A histidine, the first residue of the His-Pro-Asp motif characteristic of J domains, lies in a loop beside the largely helical site studied here. The target was a J domain-containing protein from Campylobacterota, and the binder was a 90-residue minibinder. All structures and binding effects were model predictions, from which experiments might differ.

Target sequence: MIFTYEEINDALETMSLPRYITREDIKNRYRHLAKKLHPDVGGSAEEMERLNRAYELLVGYIEDFKYSFDEIEIAKQSPILDHSQRFKP

Starting binder: MSKKEIDEEKEDMLIDILLEVRLDLSRFAKRPGASIEQFERLMEKYREILEKLVPKYLDEEQAKKFKSLMEMMFAIKLKEFKRMLEEKKQ

Backbone model:
Amino acid sequence: MIFTYEEINDALETMSLPRYITREDIKNRYRHLAKKLHPDVGGSAEEMERLNRAYELLVGYIEDFKYSFDEIEIAKQSPILDHSQRFKP
Amino acid sequence: MSKKEIDEEKEDMLIDILLEVRLDLSRFAKRPGASIEQFERLMEKYREILEKLVPKYLDEEQAKKFKSLMEMMFAIKLKEFKRMLEEKKQ
């Protein structure tokens, strides 16, 4: 899947999501929107298509994300988990 | 926990399963040599599984809404896969 900043930004706006989020945040927002967009309303089919495309793009970005397993990147993740235990005076 | 909260958790669980099915269909579509016939067979297998789960967890009104969402998702995924295959020919 190919991603552009504009496409990602549009997907976030479609789902009313901020930029610093987890996969669970995306799923929670999808469930909220999908229930709100009633399937019995003719217009909701188009809104559901836009929602589904936005969800697919965001999750696809996460799914295809290339993780680096080098020493520097691993160290960055470790301090984020619990700074108080590492640097406690 | 109220009955309403329990029913919403069951509906959320089914929606989560549907989202995992969507992800698997997307992964299948990316496989080299994936065909429309194979994709449709996978969709049908998932539809059968989900339809068996629906009456175990959802009431009749929830089931109707879920089935509509499921069929919409399947239709969209098939259309997207067909478009991907046509783009590869060009």

The first trial, p.Glu20Asp, shortened a glutamate in the binder's first helix that formed a salt bridge with target Arg23. Predicted recognition of the target was far poorer than in the starting design. No reliable binding pose emerged, possibly because aspartate lacked the necessary reach.

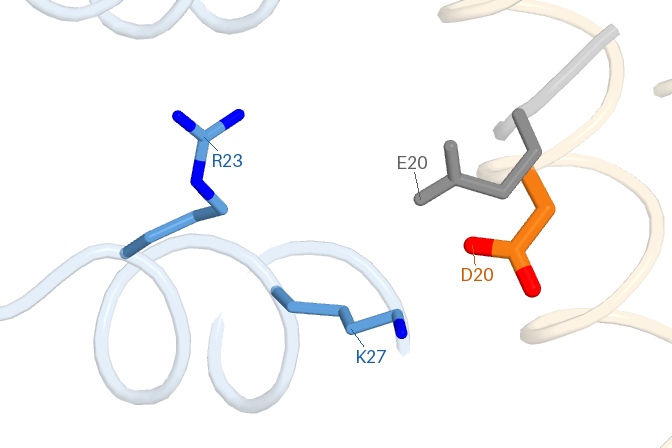
The p.Glu20Asp edit near target Arg23 and Lys27, with the old side chain gray, the new one orange and target residues blue. In every panel, a dashed line is a polar contact in that particular model; the discussion ignores those that don't recur across predictions.

On the same helix, p.Asp12Pro replaced an aspartate that lay against target Arg31 and formed salt bridges with it and Lys35. The modelled complex seemed far more loosely bound. The binder could not be placed with confidence; proline removed the charge and may also have distorted the helix.

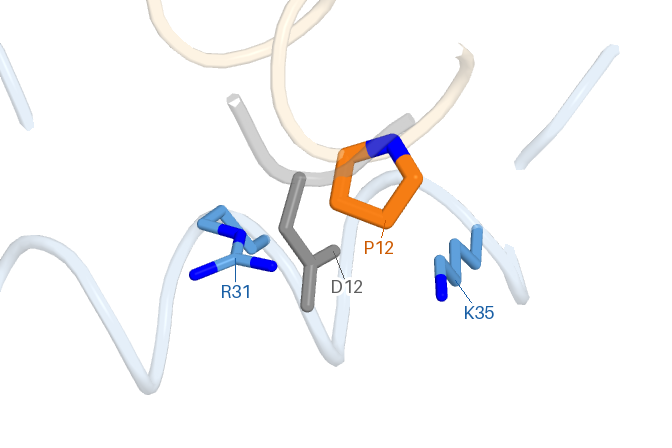
The p.Asp12Pro edit beside target Arg31 and Lys35.

The edit p.Arg83Asp reversed a charge in the third helix, where the arginine had no consistent target contact. For predicted binding, it was strongly detrimental. No dependable pose remained, which the arginine's contacts did not explain.

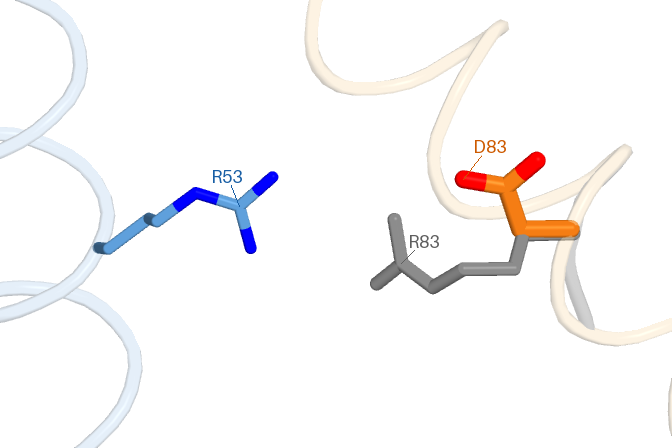
The p.Arg83Asp variant laid onto the earlier design's pose, with target Arg53.

With p.Asp12Ala, the aspartate bridging target Arg31 and Lys35 gave way to a small neutral residue. Once alanine was in the sequence, expected affinity was much lower. The pose was again uncertain, and since alanine suits helices, the missing carboxylate was the likely cause.

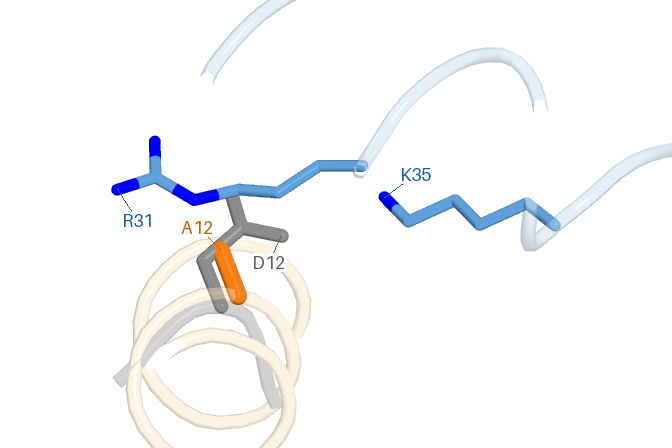
The p.Asp12Ala edit beside target Arg31 and Lys35.

In the third helix, p.Met73Val replaced a methionine without a stable target contact. The variant was predicted to hold the target more tightly and became the best design so far. Valine only grazed target Tyr30 and Asn52, but binder Arg22 gained a hydrogen bond to the Asn52 backbone and binder Lys77 settled against target Glu56. The smaller side chain may have let its neighbours seat more closely.

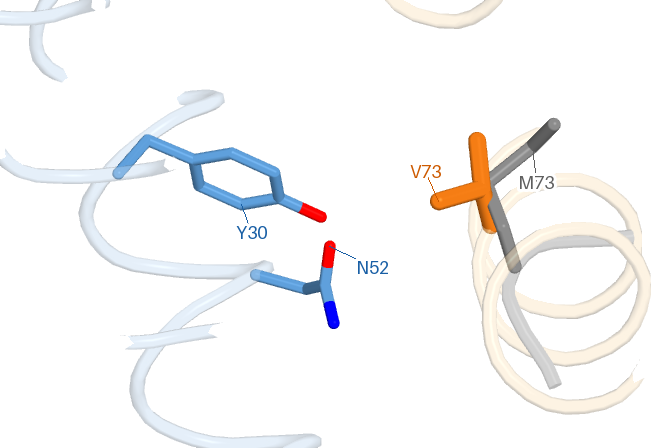
The p.Met73Val edit near target Tyr30 and Asn52.

Next, p.Lys30Met removed a first-helix charge that paired with target Asp64. Computed binding was worse than that of the best design so far. Methionine made no lasting contact, and a salt bridge between binder Glu20 and target Lys27 also disappeared, suggesting that these charge pairs helped at this stage.

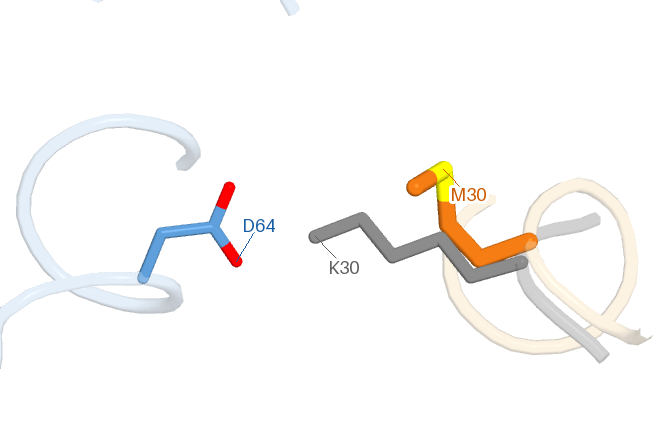
The p.Lys30Met edit with target Asp64.

The edit p.Arg22Met replaced a first-helix arginine that hydrogen-bonded to target Asn52, rested on Asn52 and Tyr55, and paired with Glu56. Predicted recognition improved over the best design so far, and the edit was carried forward. Methionine lay against all three residues, while binder Leu23 gained packing on target Tyr55 and Glu56, and binder Ile76 on target Met48. Closer nonpolar packing apparently outweighed the lost polar bonds and some lost contacts with target Lys27 and Arg31.

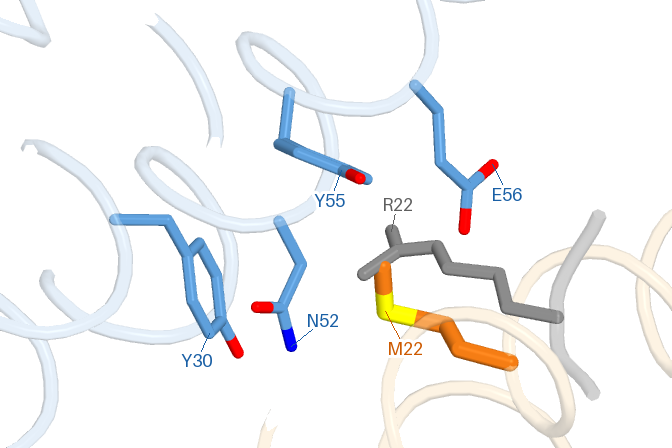
The p.Arg22Met edit among target Tyr30, Asn52, Tyr55 and Glu56.

Near the binder's C terminus, p.Lys88Arg exchanged a lysine with no regular target contact. The modelled complex seemed about as tightly bound, and the edit was not kept. Arginine preserved the charge and likewise did not engage the target.

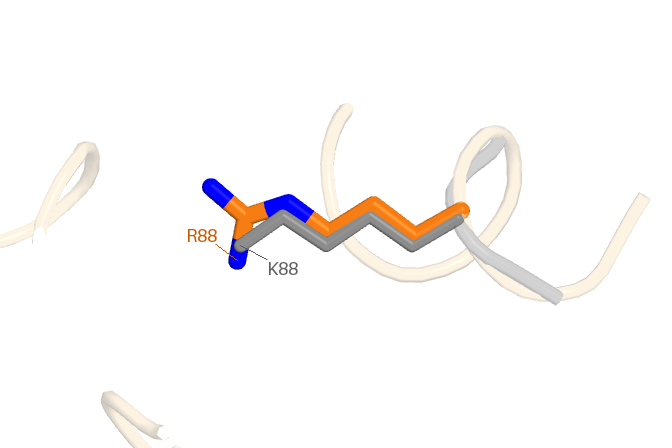
The p.Lys88Arg edit, with no target residue near enough to draw.

The trial p.Glu11Leu/p.Arg41Ala/p.Leu53Gly altered a first-helix glutamate that brushed target Lys35 and two second-helix residues outside the interface. For predicted binding the combination was beneficial, and all three edits entered the best design so far. Leu11 lay against Lys35, binder Glu8 formed a salt bridge with it, and binder Lys65 contacted it and hydrogen-bonded to its backbone. Binder Met72 left target Pro39, and Ala41 and Gly53 made no steady contacts. Enclosing both the hydrocarbon stem and charged tip of Lys35 plausibly helped, although no single edit could be credited.

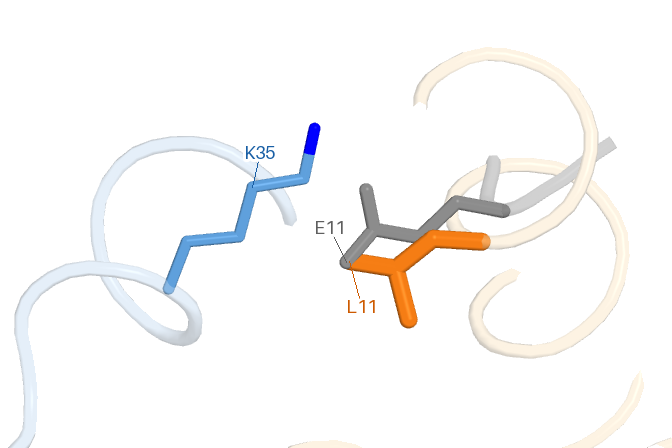
The p.Glu11Leu edit beside target Lys35.

In p.Leu11Ile/p.Ile15Val/p.Lys77Leu, the original leucine touched target Lys35, the isoleucine touched Tyr30, Arg31 and Lys35, and the lysine paired with Glu56. With these edits in place, expected affinity was much lower than for the best design so far. Neither Ile11 nor Val15 maintained contact with Lys35, binder Glu8 and Lys65 lost their polar bonds to it, and Leu77 scarcely reached Glu56. Uncovering Lys35 and losing the Glu56 salt bridge could each have contributed.

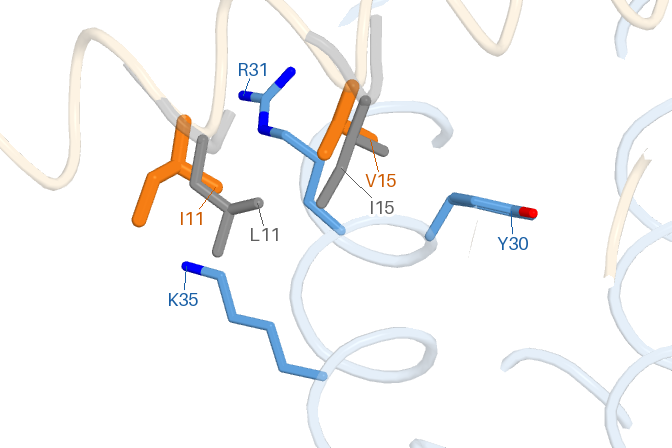
The p.Ile15Val and p.Leu11Ile edits with target Tyr30, Arg31 and Lys35.

The edit p.Ser68Gly removed a third-helix side chain that lightly touched target Pro39. The target was predicted to be held about equally tightly, so serine was retained. Glycine made similarly faint contact and binder Met72 returned to Pro39, suggesting that the serine hydroxyl contributed little.

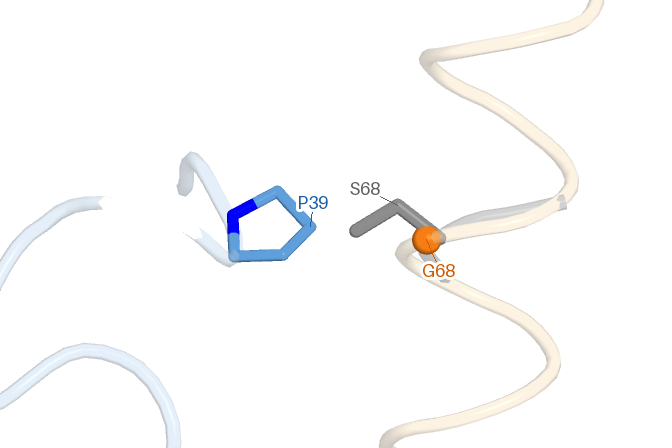
The p.Ser68Gly edit near target Pro39.

With p.Asp12Glu, the binder's acidic link to target Arg31 and Lys35 was lengthened by one methylene. Modelled binding was worse than that of the best design so far. Glutamate still touched Arg31 but formed a salt bridge only with Lys35, and binder Leu23 lost contact with target Glu56. Aspartate's length apparently suited pairing with both basic residues at once.

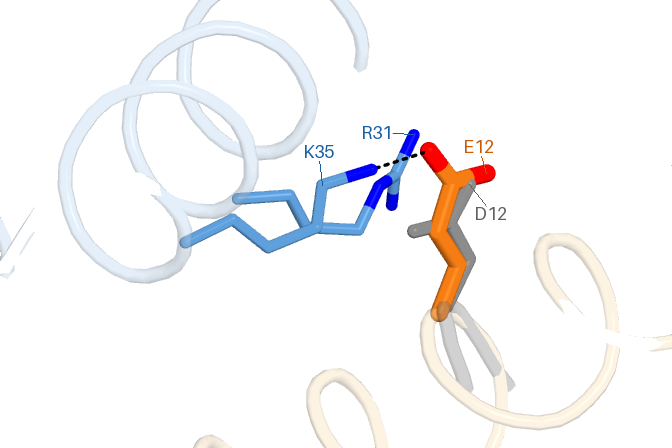
The p.Asp12Glu edit beside target Arg31 and Lys35.

In the second helix, p.Glu48Lys reversed the charge of a residue without persistent target contacts. Predicted recognition was roughly equal to that of the best design so far, which stood. Lysine also stayed clear of the target, probably explaining the tolerance.

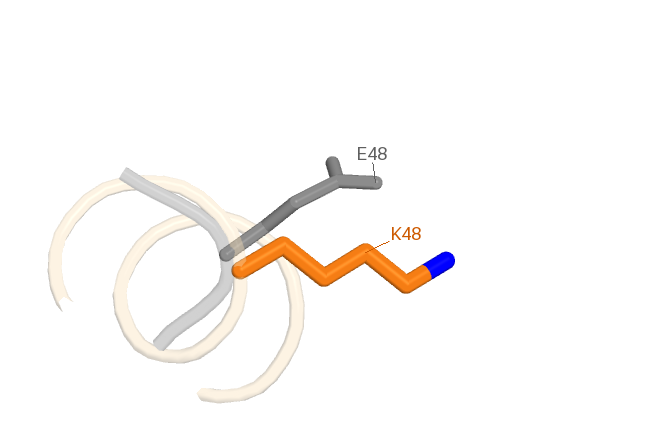
The p.Glu48Lys edit, with no target residue within drawing range.

The edit p.Glu80Gln neutralized a third-helix glutamate that paired with target Arg53 but sat close to the like charge of target Glu49. The computed complex seemed about as tightly bound, and the edit was set aside. Glutamine hydrogen-bonded to Glu49, so this bond and the relief of repulsion may have offset the lost salt bridge.

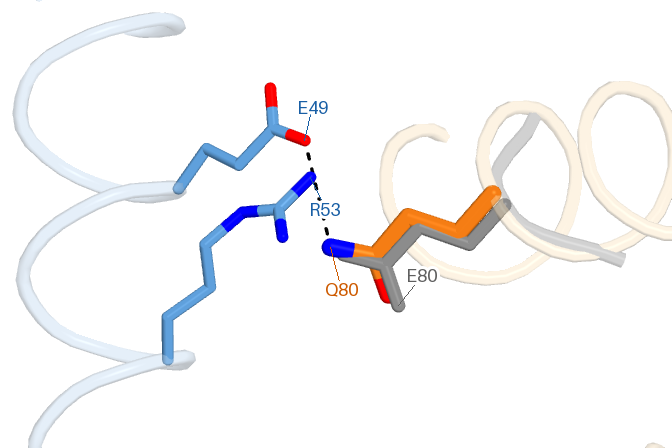
The p.Glu80Gln edit with target Glu49 and Arg53.

The trial p.Asp16Trp/p.Leu19Glu/p.Met22Glu changed three first-helix residues: the aspartate paired with target Arg31, the leucine rested on Tyr30 and Tyr55, and the methionine on Asn52, Tyr55 and Glu56. For predicted binding, the set was severely detrimental relative to the best design so far. No credible pose was obtained. Placing carboxylates against aromatic rings and near Glu56, while exchanging a salt bridge for a bulky indole, was probably costly, though the effects could not be separated.

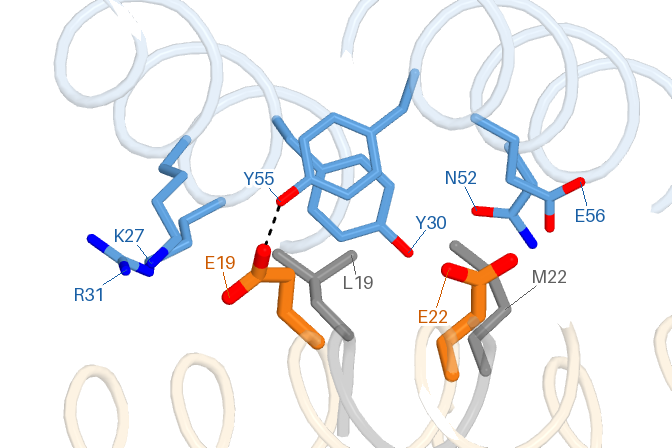
The p.Leu19Glu and p.Met22Glu edits near target Tyr30, Asn52, Tyr55 and Glu56.

In p.Asp12Pro/p.Lys65Glu/p.Ser68Lys, the aspartate had bridged target Arg31 and Lys35, the lysine had hydrogen-bonded to the backbone of Lys35 and Leu37, and the serine had skimmed Pro39. Once these edits were introduced, expected affinity fell far below that of the best design so far. Pro12 kept only packing on Arg31, Glu65 had no steady contact, and binder Glu8 and Leu11 released Lys35. Lys68 reached target His38 and formed a salt bridge with Asp40, but this apparently could not compensate. Proline at position 12 had already been damaging alone, so the other edits' effects remained uncertain.

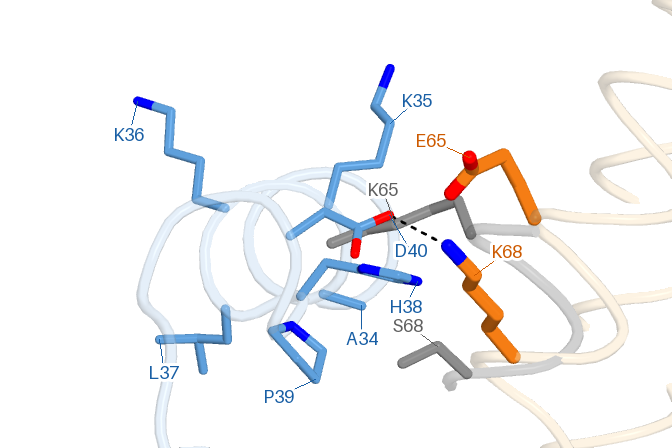
The p.Lys65Glu and p.Ser68Lys edits along target Lys35, Leu37, His38, Pro39 and Asp40.

The best design overall carried p.Glu11Leu/p.Arg22Met/p.Arg41Ala/p.Leu53Gly/p.Met73Val. It was predicted to bind far better than the starting design, with a confidently modelled interface.

Final binder: MSKKEIDEEKLDMLIDILLEVMLDLSRFAKRPGASIEQFEALMEKYREILEKGVPKYLDEEQAKKFKSLMEMVFAIKLKEFKRMLEEKKQ

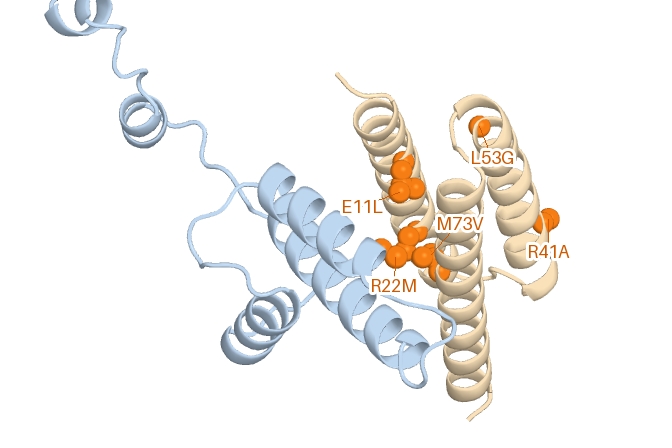
The whole final complex, with the target pale blue, the binder pale orange and side chains differing from the start as orange spheres.

The predictions favored an interface carried by the binder's first and third helices. Against target Arg31 and Lys35, they favored aspartate specifically at binder position 12, with acidic residues at 8 and 16, leucine at 11, isoleucine at 15 and lysine at 65 to bond with the target backbone. Around target Tyr30, Asn52 and Tyr55, they favored nonpolar Leu19, Met22 and Leu23 on the binder, with the smaller valine at 73. Binder Met72 and Ile76 covered target Met48, and binder Lys77 paired with Glu56. Several of these preferences rested only on contacts or combined edits.

Binder positions 48, 68, 80 and 88 tolerated the single edits tried. The predictions argued against replacing Asp12, uncovering target Lys35 or putting acids against the tyrosines. In the earlier designs they also disfavored shortening binder Glu20, neutralizing Lys30 and making Arg83 acidic, although none of these residues made a favorable contact in the final interface.